Interviewer: The target is a transposase from Bacillaceae, possibly a single domain of it: MYQRARRTFTAEFKQQMVQLYLNGKPRKDIIREYELTPSSLDKWINQHQTTGSFQEKDNLTPEQKEIQELRKRNKQLEMENDILKQAAPILGRK

The starting antibody Fv, numbered sequentially along each chain, is: VH: EVQLVESGGGLVQPGGSLRLSCAASEITFLYVKMRWVRQAPGKGLEWVSDIFGGSDPHYADSVKGRFSISRDNSKNTMYLQMSDLRAEDTAVYYCARLEYVGDDISDVWGQGTTVTVSS VL: DIQMTQSPASLSASVGDRVTISCQASQDIDDELNWYQHKPGRAPKLLIFDSSKRATGVPSRFSGSGSGTHFTLTISSLQPEDIATYYCLQEYTDVLTFGGGTKVEIK

A model of the two together, with the target as the first chain:
Amino acid sequence: MYQRARRTFTAEFKQQMVQLYLNGKPRKDIIREYELTPSSLDKWINQHQTTGSFQEKDNLTPEQKEIQELRKRNKQLEMENDILKQAAPILGRK
Amino acid sequence: EVQLVESGGGLVQPGGSLRLSCAASEITFLYVKMRWVRQAPGKGLEWVSDIFGGSDPHYADSVKGRFSISRDNSKNTMYLQMSDLRAEDTAVYYCARLEYVGDDISDVWGQGTTVTVSS
Amino acid sequence: DIQMTQSPASLSASVGDRVTISCQASQDIDDELNWYQHKPGRAPKLLIFDSSKRATGVPSRFSGSGSGTHFTLTISSLQPEDIATYYCLQEYTDVLTFGGGTKVEIK
Repeated sequence: MYQRARRTFTAEFKQQMVQLYLNGKPRKDIIREYELTPSSLDKWINQHQTTGSFQEKDNLTPEQKEIQELRKRNKQLEMENDILKQAAPILGRK
Repeated sequence: EVQLVESGGGLVQPGGSLRLSCAASEITFLYVKMRWVRQAPGKGLEWVSDIFGGSDPHYADSVKGRFSISRDNSKNTMYLQMSDLRAEDTAVYYCARLEYVGDDISDVWGQGTTVTVSS
Repeated sequence: DIQMTQSPASLSASVGDRVTISCQASQDIDDELNWYQHKPGRAPKLLIFDSSKRATGVPSRFSGSGSGTHFTLTISSLQPEDIATYYCLQEYTDVLTFGGGTKVEIK
């Protein structure tokens, strides 16, 4: 009996599929072209809605705004750290 | 807590039409799946129709061409327009809303509305 | 359409018994299989989604397993409040199909 390998998806891939949908690509086309189940795509779009708000930051409390700013700074620091890690082997030569 | 209330059921003659409503207590059907499921007397559950977001309706073969699902987001209401009704459509009709919160699913159901198709 | 076959159609068991209900798909549906509990006069209730994940608030005595074409719902220790009809539902495509149901009764 042929057993089909089960696909797994990275968070990045799921985010890309959601962005295709939000940018206007028809749901049926995403399902077909990326060989997804409808339930998987619907789930990812719904999860993005519940975790990434479509209501803007104008409704944020001061504390929530501070958390948002700290997250931006953390992401920036992580990017800077990744750049330094890429440079470390080069600097260590010689 | 989101609550769903179905309405519009009743007695109708074969060949007749009826529109079911499913009103949600809170806003946004945006990017959420809404569903109709029915149960005929003495029978099991049967899926009728889904709609995701504001478009992309799908139907069971038994109702395709006769039933139409739609949403009015300004009224937080989903509809099932039923036409050319048959005795086999006699059932309790449930609406449901399916939403993921993280890795968990939340399903909310109405209490059902009864449609009786009788000559 | 994907056909879903449940077995048994009904069963009777004692409080505390381990109960297993099976569901067979006519084709490979990955893990796109949900289990529902339905009591007369009440709305259906989701128990298990994606074959094995418990929905919020579902007691730990309920578990699901399987992938591909064969799936099971297990109640590890049957309780009086578990009297209901249980249904599997596949969501592998945009045309969904319930199984025929399994009625569970207390002896």

Designer: Every structure and every effect on binding here comes from computation rather than experiment.

Interviewer: With H: and L: marking the binder's heavy and light chains, and target residues left unprefixed, what does H:F29P in CDR-H1 do?

Designer: It is predicted to strengthen binding, and this design becomes the incumbent. H:Phe29 has no steady contact with the target, and the proline only grazes Gln49. Nearby, however, H:Tyr31 gains a backbone hydrogen bond to Gln49. Proline restricts the backbone, so it may help by holding the loop in a shape that suits this target helix.

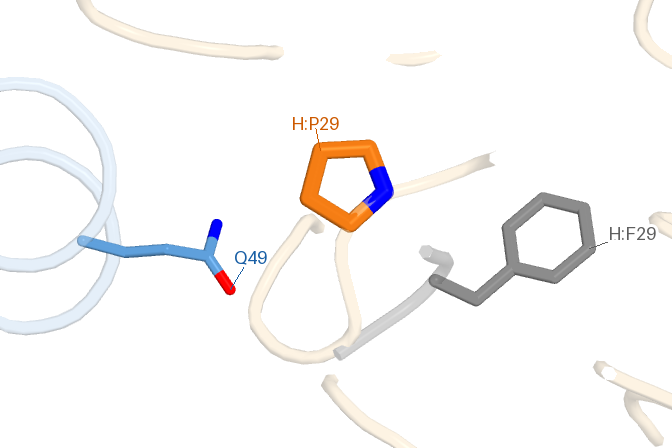
H:F29P beside target Gln49, with the old side chain in gray, the new one in orange and the target in blue. Only one of the repeated predictions is pictured each time, with dashes for its possible hydrogen bonds; the text follows the consensus of the predictions, so the two can differ.

Interviewer: What about L:D30Q in CDR-L1?

Designer: The swap is predicted to be neutral, so the incumbent stays. L:Asp30 rests against Arg6, whereas the glutamine just brushes Thr37, and L:Glu32 loses its hydrogen bond to Ser40. This aspartate seems dispensable, perhaps because the loop has other acidic residues.

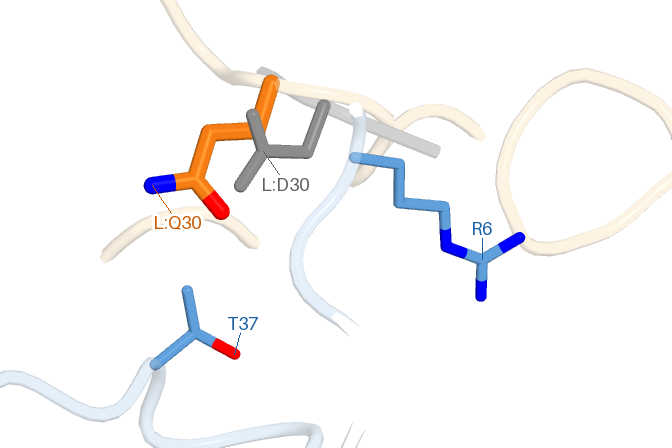
L:D30Q with target Arg6 and Thr37.

Interviewer: How does H:Y100W/L:E91Y, in CDR-H3 and CDR-L3, fare?

Designer: This design is predicted to bind more tightly, and both swaps are carried forward. H:Trp100 keeps the tyrosine's packing against Lys43 and Gln47 and its backbone hydrogen bond to Asn46, while adding packing against Asn46 and a backbone hydrogen bond to Thr50. L:Tyr91 lies against Ser39, where the glutamate made a backbone hydrogen bond.

Elsewhere, H:Lys33 stops packing against Asp42, L:Glu32 loses its bond to Ser40, and L:Asp50 loses its salt bridge with Lys43. More aromatic surface along the helix plausibly outweighs those losses, but neither swap can be credited alone.

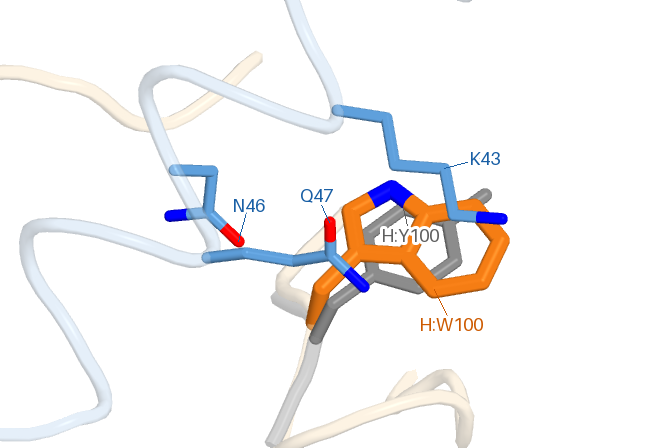
H:Y100W with target Lys43, Asn46 and Gln47.

Interviewer: What happens with H:L30V in CDR-H1?

Designer: The modelled interaction is about as strong as before, and leucine stays. Both residues make a backbone hydrogen bond to Gln49, which need not depend on the side chain. In the light chain, L:Asp30 packs against Arg6 and takes over the salt bridge to it from L:Asp31.

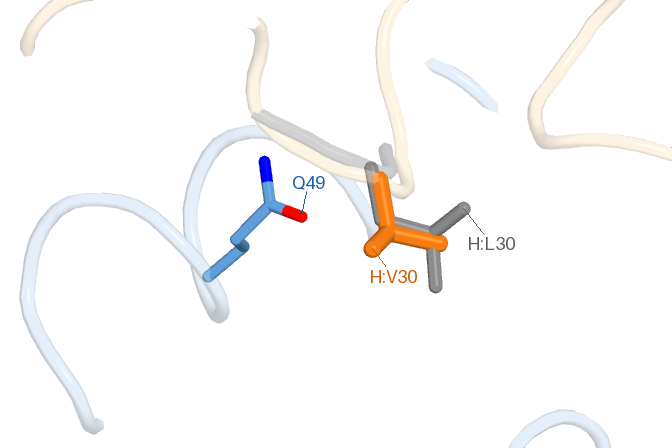
H:L30V near target Gln49, with the old binder laid onto the new pose.

Interviewer: And H:D103V in CDR-H3?

Designer: It is predicted to be harmless but brings no gain, so it is not kept. H:Asp103 hydrogen-bonds to Gln47, which the nonpolar valine hardly touches. That bond may be worth little because water can satisfy the same groups.

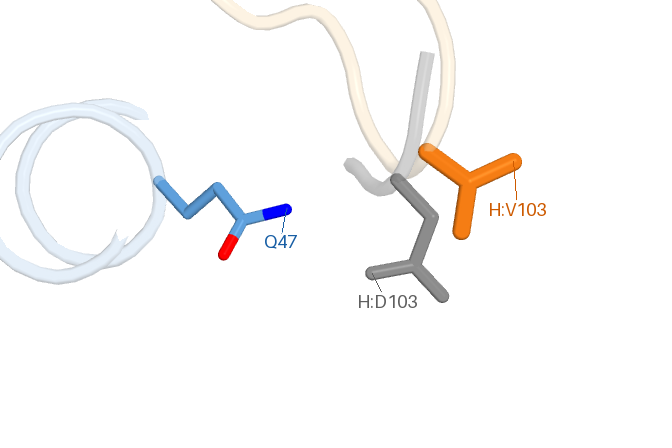
H:D103V beside target Gln47.

Interviewer: What does L:D94Q in CDR-L3 do?

Designer: It is predicted to weaken binding greatly, and the incumbent stands. L:Asp94 forms a salt bridge with Arg27 and packs against Pro38, although it sits near the similarly charged Asp42. Glutamine keeps the packing and removes that repulsion, but gives up the bridge. Arg27 instead pairs with H:Asp56 and meets H:Phe52, and L:Asp50 pairs with Lys43. These gains apparently cannot replace a negative charge at this spot.

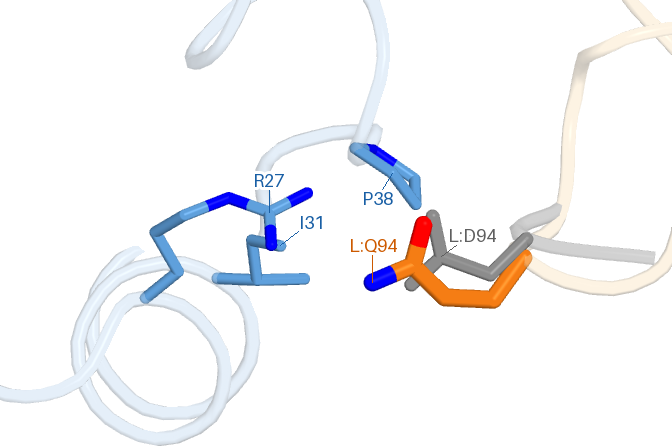
L:D94Q with target Arg27, Ile31 and Pro38.

Interviewer: Back in CDR-H1, how does H:P29I compare?

Designer: The design is predicted to bind more weakly, so proline stays. Isoleucine packs against Gln49, which proline barely reaches, so direct contact does not explain the result. With both phenylalanine and isoleucine behind proline, backbone shape looks more important here than hydrophobic bulk.

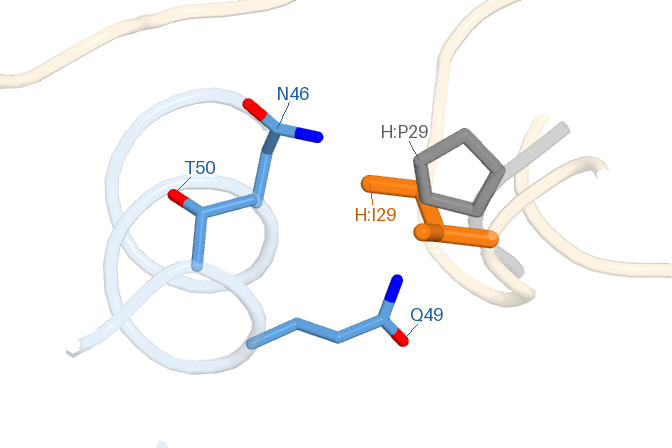
H:P29I with target Asn46, Gln49 and Thr50.

Interviewer: What about H:H58Y in CDR-H2?

Designer: Predicted binding is essentially unchanged, and histidine is retained. Tyrosine turns a glancing contact with Arg27 into real packing. The pose shifts, H:Lys33 packs against Asp42, H:Asp56 hydrogen-bonds to Tyr21, and L:Asp94 is no longer close to Asp42. These changes look favorable, and they leave the lack of improvement unexplained.

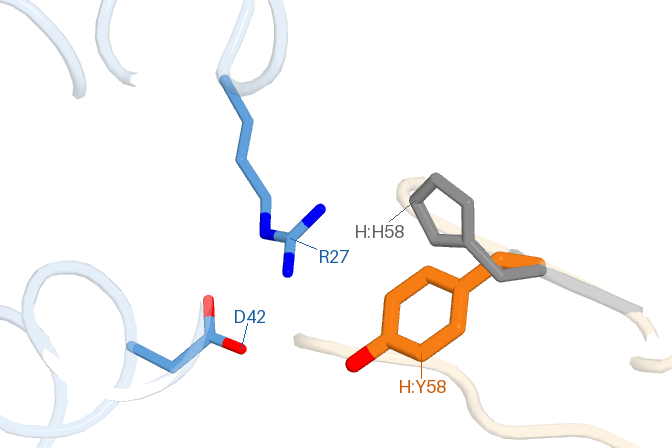
H:H58Y near target Arg27 and Asp42, with the old binder laid onto the new pose.

Interviewer: In the same loop, what comes of H:F52P?

Designer: The modelled interaction gets much weaker, and the swap is dropped. H:Phe52 lies against Tyr21, Asp42 and Ile45, a partly hydrophobic patch well suited to an aromatic ring. Proline leaves that patch and only skims Arg27. The binder shifts, and although L:Asp50 pairs with Lys43, backbone hydrogen bonds are lost from H:Leu30 to Gln49 and from H:Tyr31 to Asn46 and Gln49. Either the missing ring or proline's backbone constraint could be responsible.

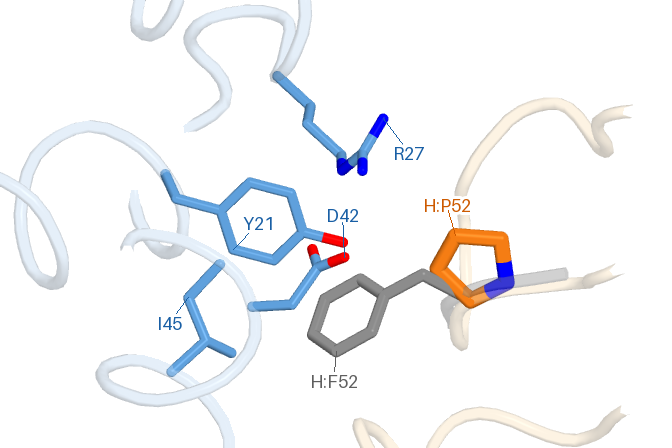
H:F52P with target Tyr21, Arg27, Asp42 and Ile45.

Interviewer: How does L:D94S in CDR-L3 turn out?

Designer: It is predicted to be deleterious, so aspartate stays. Serine loses the Arg27 salt bridge and most of the contact with Pro38. In the shifted pose, H:Phe52 and H:Asp56 again engage Arg27, while H:Trp100 stops packing against Asn46. Both uncharged replacements fall behind, which points to the charge, though the contacts do not explain why serine costs less than glutamine.

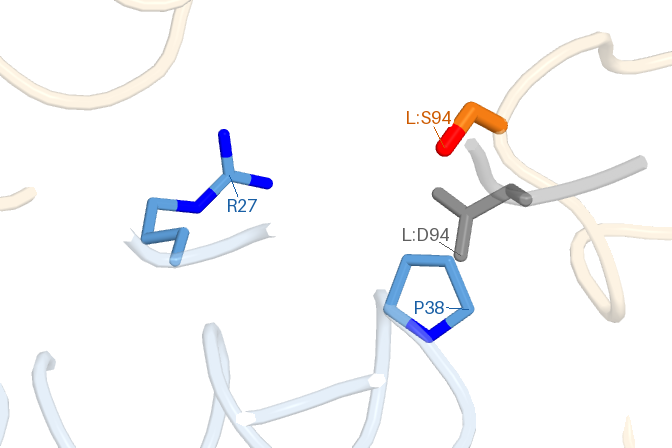
L:D94S with target Arg27 and Pro38.

Interviewer: And H:F52M in CDR-H2?

Designer: This design is predicted to bind more weakly and is set aside. Methionine still packs against Asp42 and Ile45, but loses Tyr21 as the pose shifts. The penalty is smaller than with proline, suggesting that a long, flexible hydrophobic side chain can do part of the ring's job.

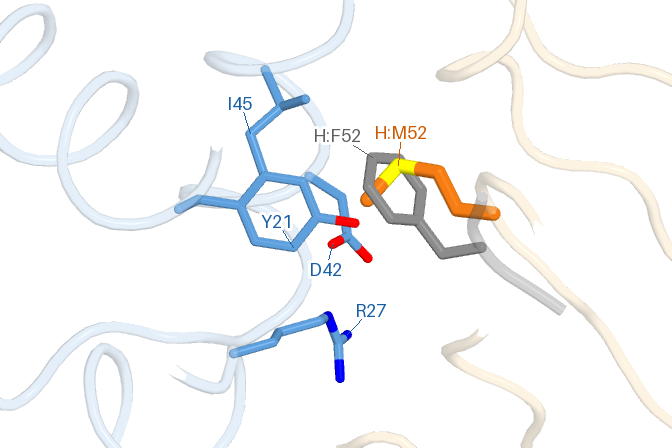
H:F52M with target Tyr21, Arg27, Asp42 and Ile45.

Interviewer: What does H:K33W in CDR-H1 do?

Designer: It is predicted to be very harmful, and lysine stays. H:Lys33 forms a salt bridge with Asp42, despite lying near the positive Arg27. Tryptophan replaces that with packing against Asp42, Lys43 and Asn46, while H:Phe52 reaches Asn46 and L:Asp50 pairs with Lys43. The likely problem is that a bulky ring covers the target's carboxylate while removing its charge partner.

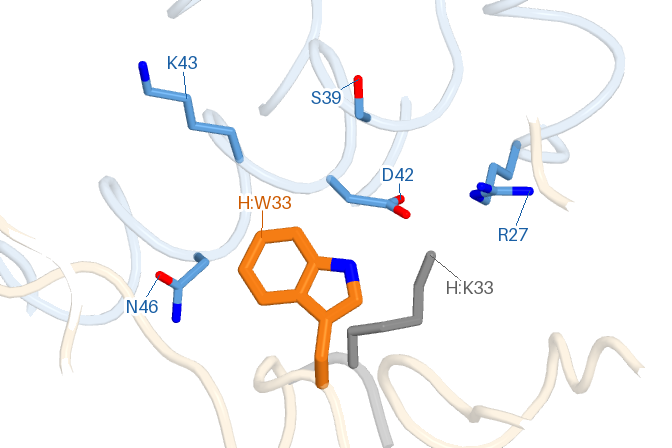
H:K33W with target Arg27, Ser39, Asp42, Lys43 and Asn46.

Interviewer: What about L:E32Y in CDR-L1?

Designer: The swap is predicted to weaken binding and is not kept. L:Glu32 packs against Thr37 and hydrogen-bonds to Thr37 and Ser39. Tyrosine preserves the Thr37 contacts, bonds to Ser40 instead of Ser39, and leans on Arg6, while H:Trp100 loses its packing against Asn46. A carboxylate may simply suit this cluster of hydroxyls better, especially with an arginine nearby.

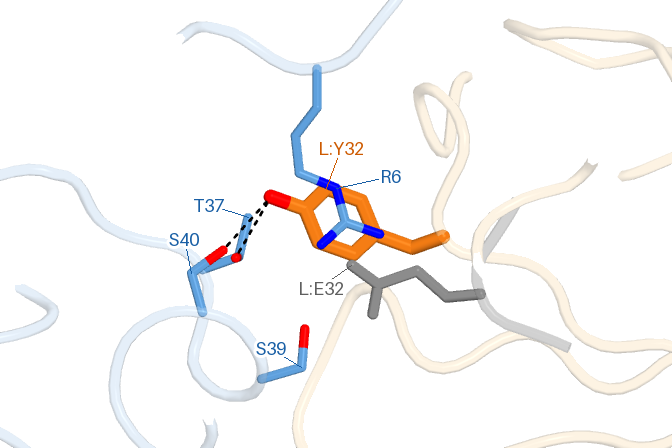
L:E32Y with target Arg6, Thr37, Ser39 and Ser40.

Interviewer: How does H:F52T in CDR-H2 fare?

Designer: It is predicted to bind far more weakly, so the incumbent holds. The short, branched threonine makes no lasting target contact in place of the ring's packing against Tyr21, Asp42 and Ile45. The pose moves, L:Asp50 pairs with Lys43, and both H:Leu30 and H:Tyr31 lose their backbone hydrogen bonds to Gln49. Losing the ring's bulk therefore seems enough to unseat the neighboring loop, even without a proline.

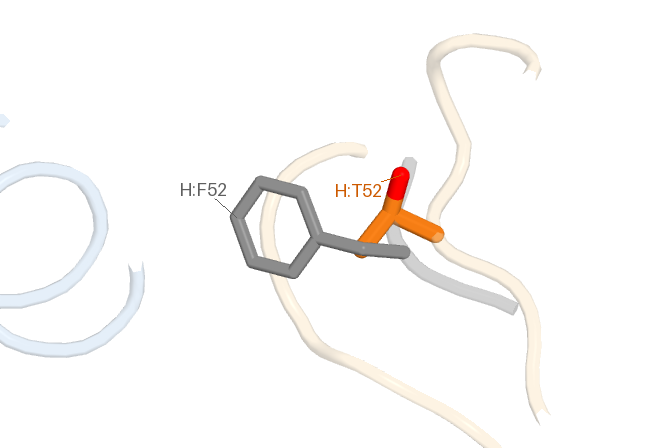
H:F52T with the old binder laid onto the new pose and no target residue close enough to be drawn.

Interviewer: And H:F52R?

Designer: It is predicted to be strongly deleterious, and phenylalanine stays. No reliable bound arrangement emerges, so the new contacts cannot be described. A positive charge would plausibly be unwelcome on the patch around Ile45, close to Arg27 and H:Lys33, but that is only chemical inference.

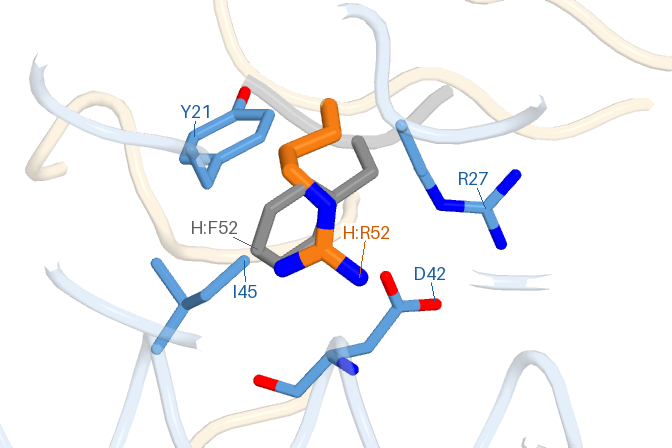
H:F52R laid onto the earlier design's pose, with target Tyr21, Arg27, Asp42 and Ile45.

Interviewer: What happens with H:F52S?

Designer: The modelled interaction gets far weaker, and the swap is discarded. Serine, probably too small and polar for the patch, has no stable contact with the target. As the binder shifts, backbone hydrogen bonds from H:Leu30 to Gln49 and from H:Tyr31 to Asn46 disappear, along with the packing of H:Asp56 against Arg27. L:Asp30 meets Arg6 and L:Asp50 pairs with Lys43, without making up the difference.

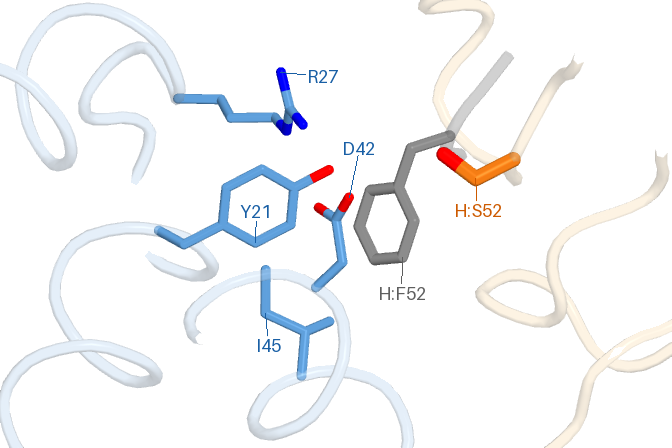
H:F52S with target Tyr21, Arg27, Asp42 and Ile45.

Interviewer: What does L:D50Y in CDR-L2 do?

Designer: It is predicted to be beneficial, and this design becomes the incumbent. L:Asp50 has only a marginal contact with Lys43, whereas tyrosine both packs against and hydrogen-bonds to Arg6 and Ser39. The pose also shifts, separating the like charges of L:Lys53 and Lys43, and those of L:Asp94 and Asp42. The gain probably comes from giving an underused position a longer side chain with a ring and a hydroxyl, perhaps aided by reduced repulsion.

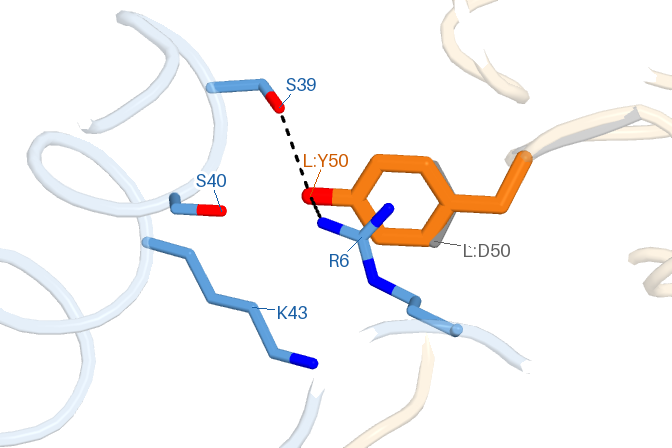
L:D50Y near target Arg6, Ser39, Ser40 and Lys43, with the old binder laid onto the new pose.

Interviewer: How does H:L30V in CDR-H1 behave on this background?

Designer: It is again predicted to be neutral, and leucine remains. The backbone hydrogen bond to Gln49 persists with either residue, supporting the idea that the main chain does the work here.

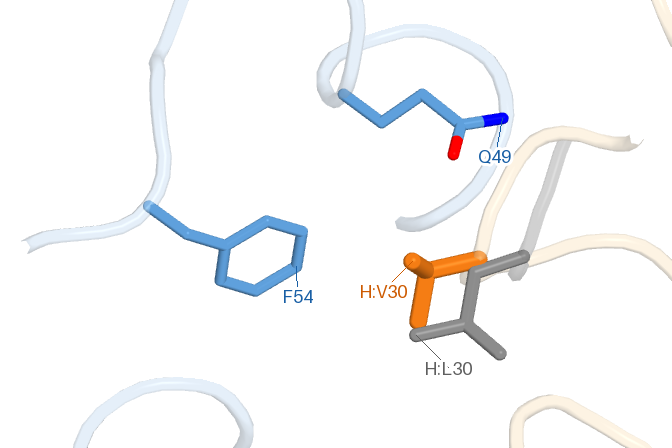
H:L30V with target Gln49 and Phe54.

Interviewer: Which design is best overall?

Designer: The one carrying H:F29P/H:Y100W/L:D50Y/L:E91Y, which has a confidently modelled interface and is predicted to bind much more tightly than the start. Its sequence is: VH: EVQLVESGGGLVQPGGSLRLSCAASEITPLYVKMRWVRQAPGKGLEWVSDIFGGSDPHYADSVKGRFSISRDNSKNTMYLQMSDLRAEDTAVYYCARLEWVGDDISDVWGQGTTVTVSS VL: DIQMTQSPASLSASVGDRVTISCQASQDIDDELNWYQHKPGRAPKLLIFYSSKRATGVPSRFSGSGSGTHFTLTISSLQPEDIATYYCLQYYTDVLTFGGGTKVEIK

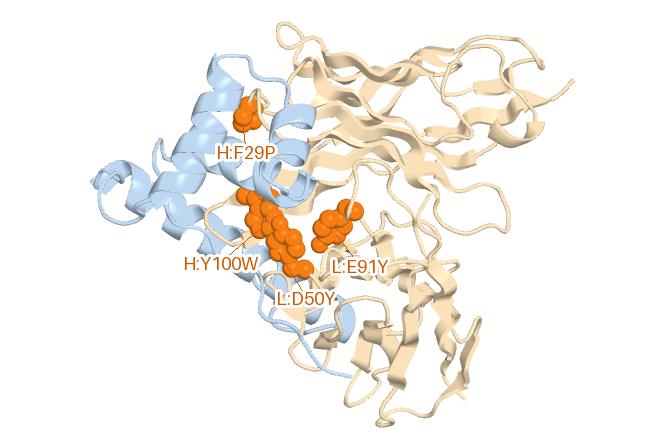
The whole final complex, with the target in pale blue, the binder in pale orange and the side chains that differ from the start as orange spheres.

Interviewer: So what does this target want from a binder?

Designer: The predictions favor aromatic side chains along the target helix running from Pro38 to Thr50. H:Phe52 covers Asp42 and Ile45 in the best design and beats every replacement tried, with methionine the least costly. H:Tyr31 lies against Tyr21, Leu22, Ile45 and Gln49, in a loop that makes backbone hydrogen bonds to the helix and appears to benefit from H:Pro29. H:Trp100 and L:Tyr91 are favored as a pair, and L:Tyr50 spans Arg6 and Ser39.

They also favor specific charged partners: H:Lys33 for Asp42, L:Asp94 for Arg27, and L:Glu32 for Thr37, Ser39 and, in the best design, Arg6. That design also meets the target's N-terminal segment through L:Asp28, L:Asp31 and the light-chain framework, though no swap tests those positions. H:Leu30, H:His58, H:Asp103 and L:Asp30 each tolerate the replacement tried.

The changes to avoid are small or charged residues in place of H:Phe52, removing the charge of L:Asp94, and trading H:Lys33 or L:Glu32 for an aromatic ring. Extra packing is predicted to help only in designs that keep the phenylalanine and these charged partners.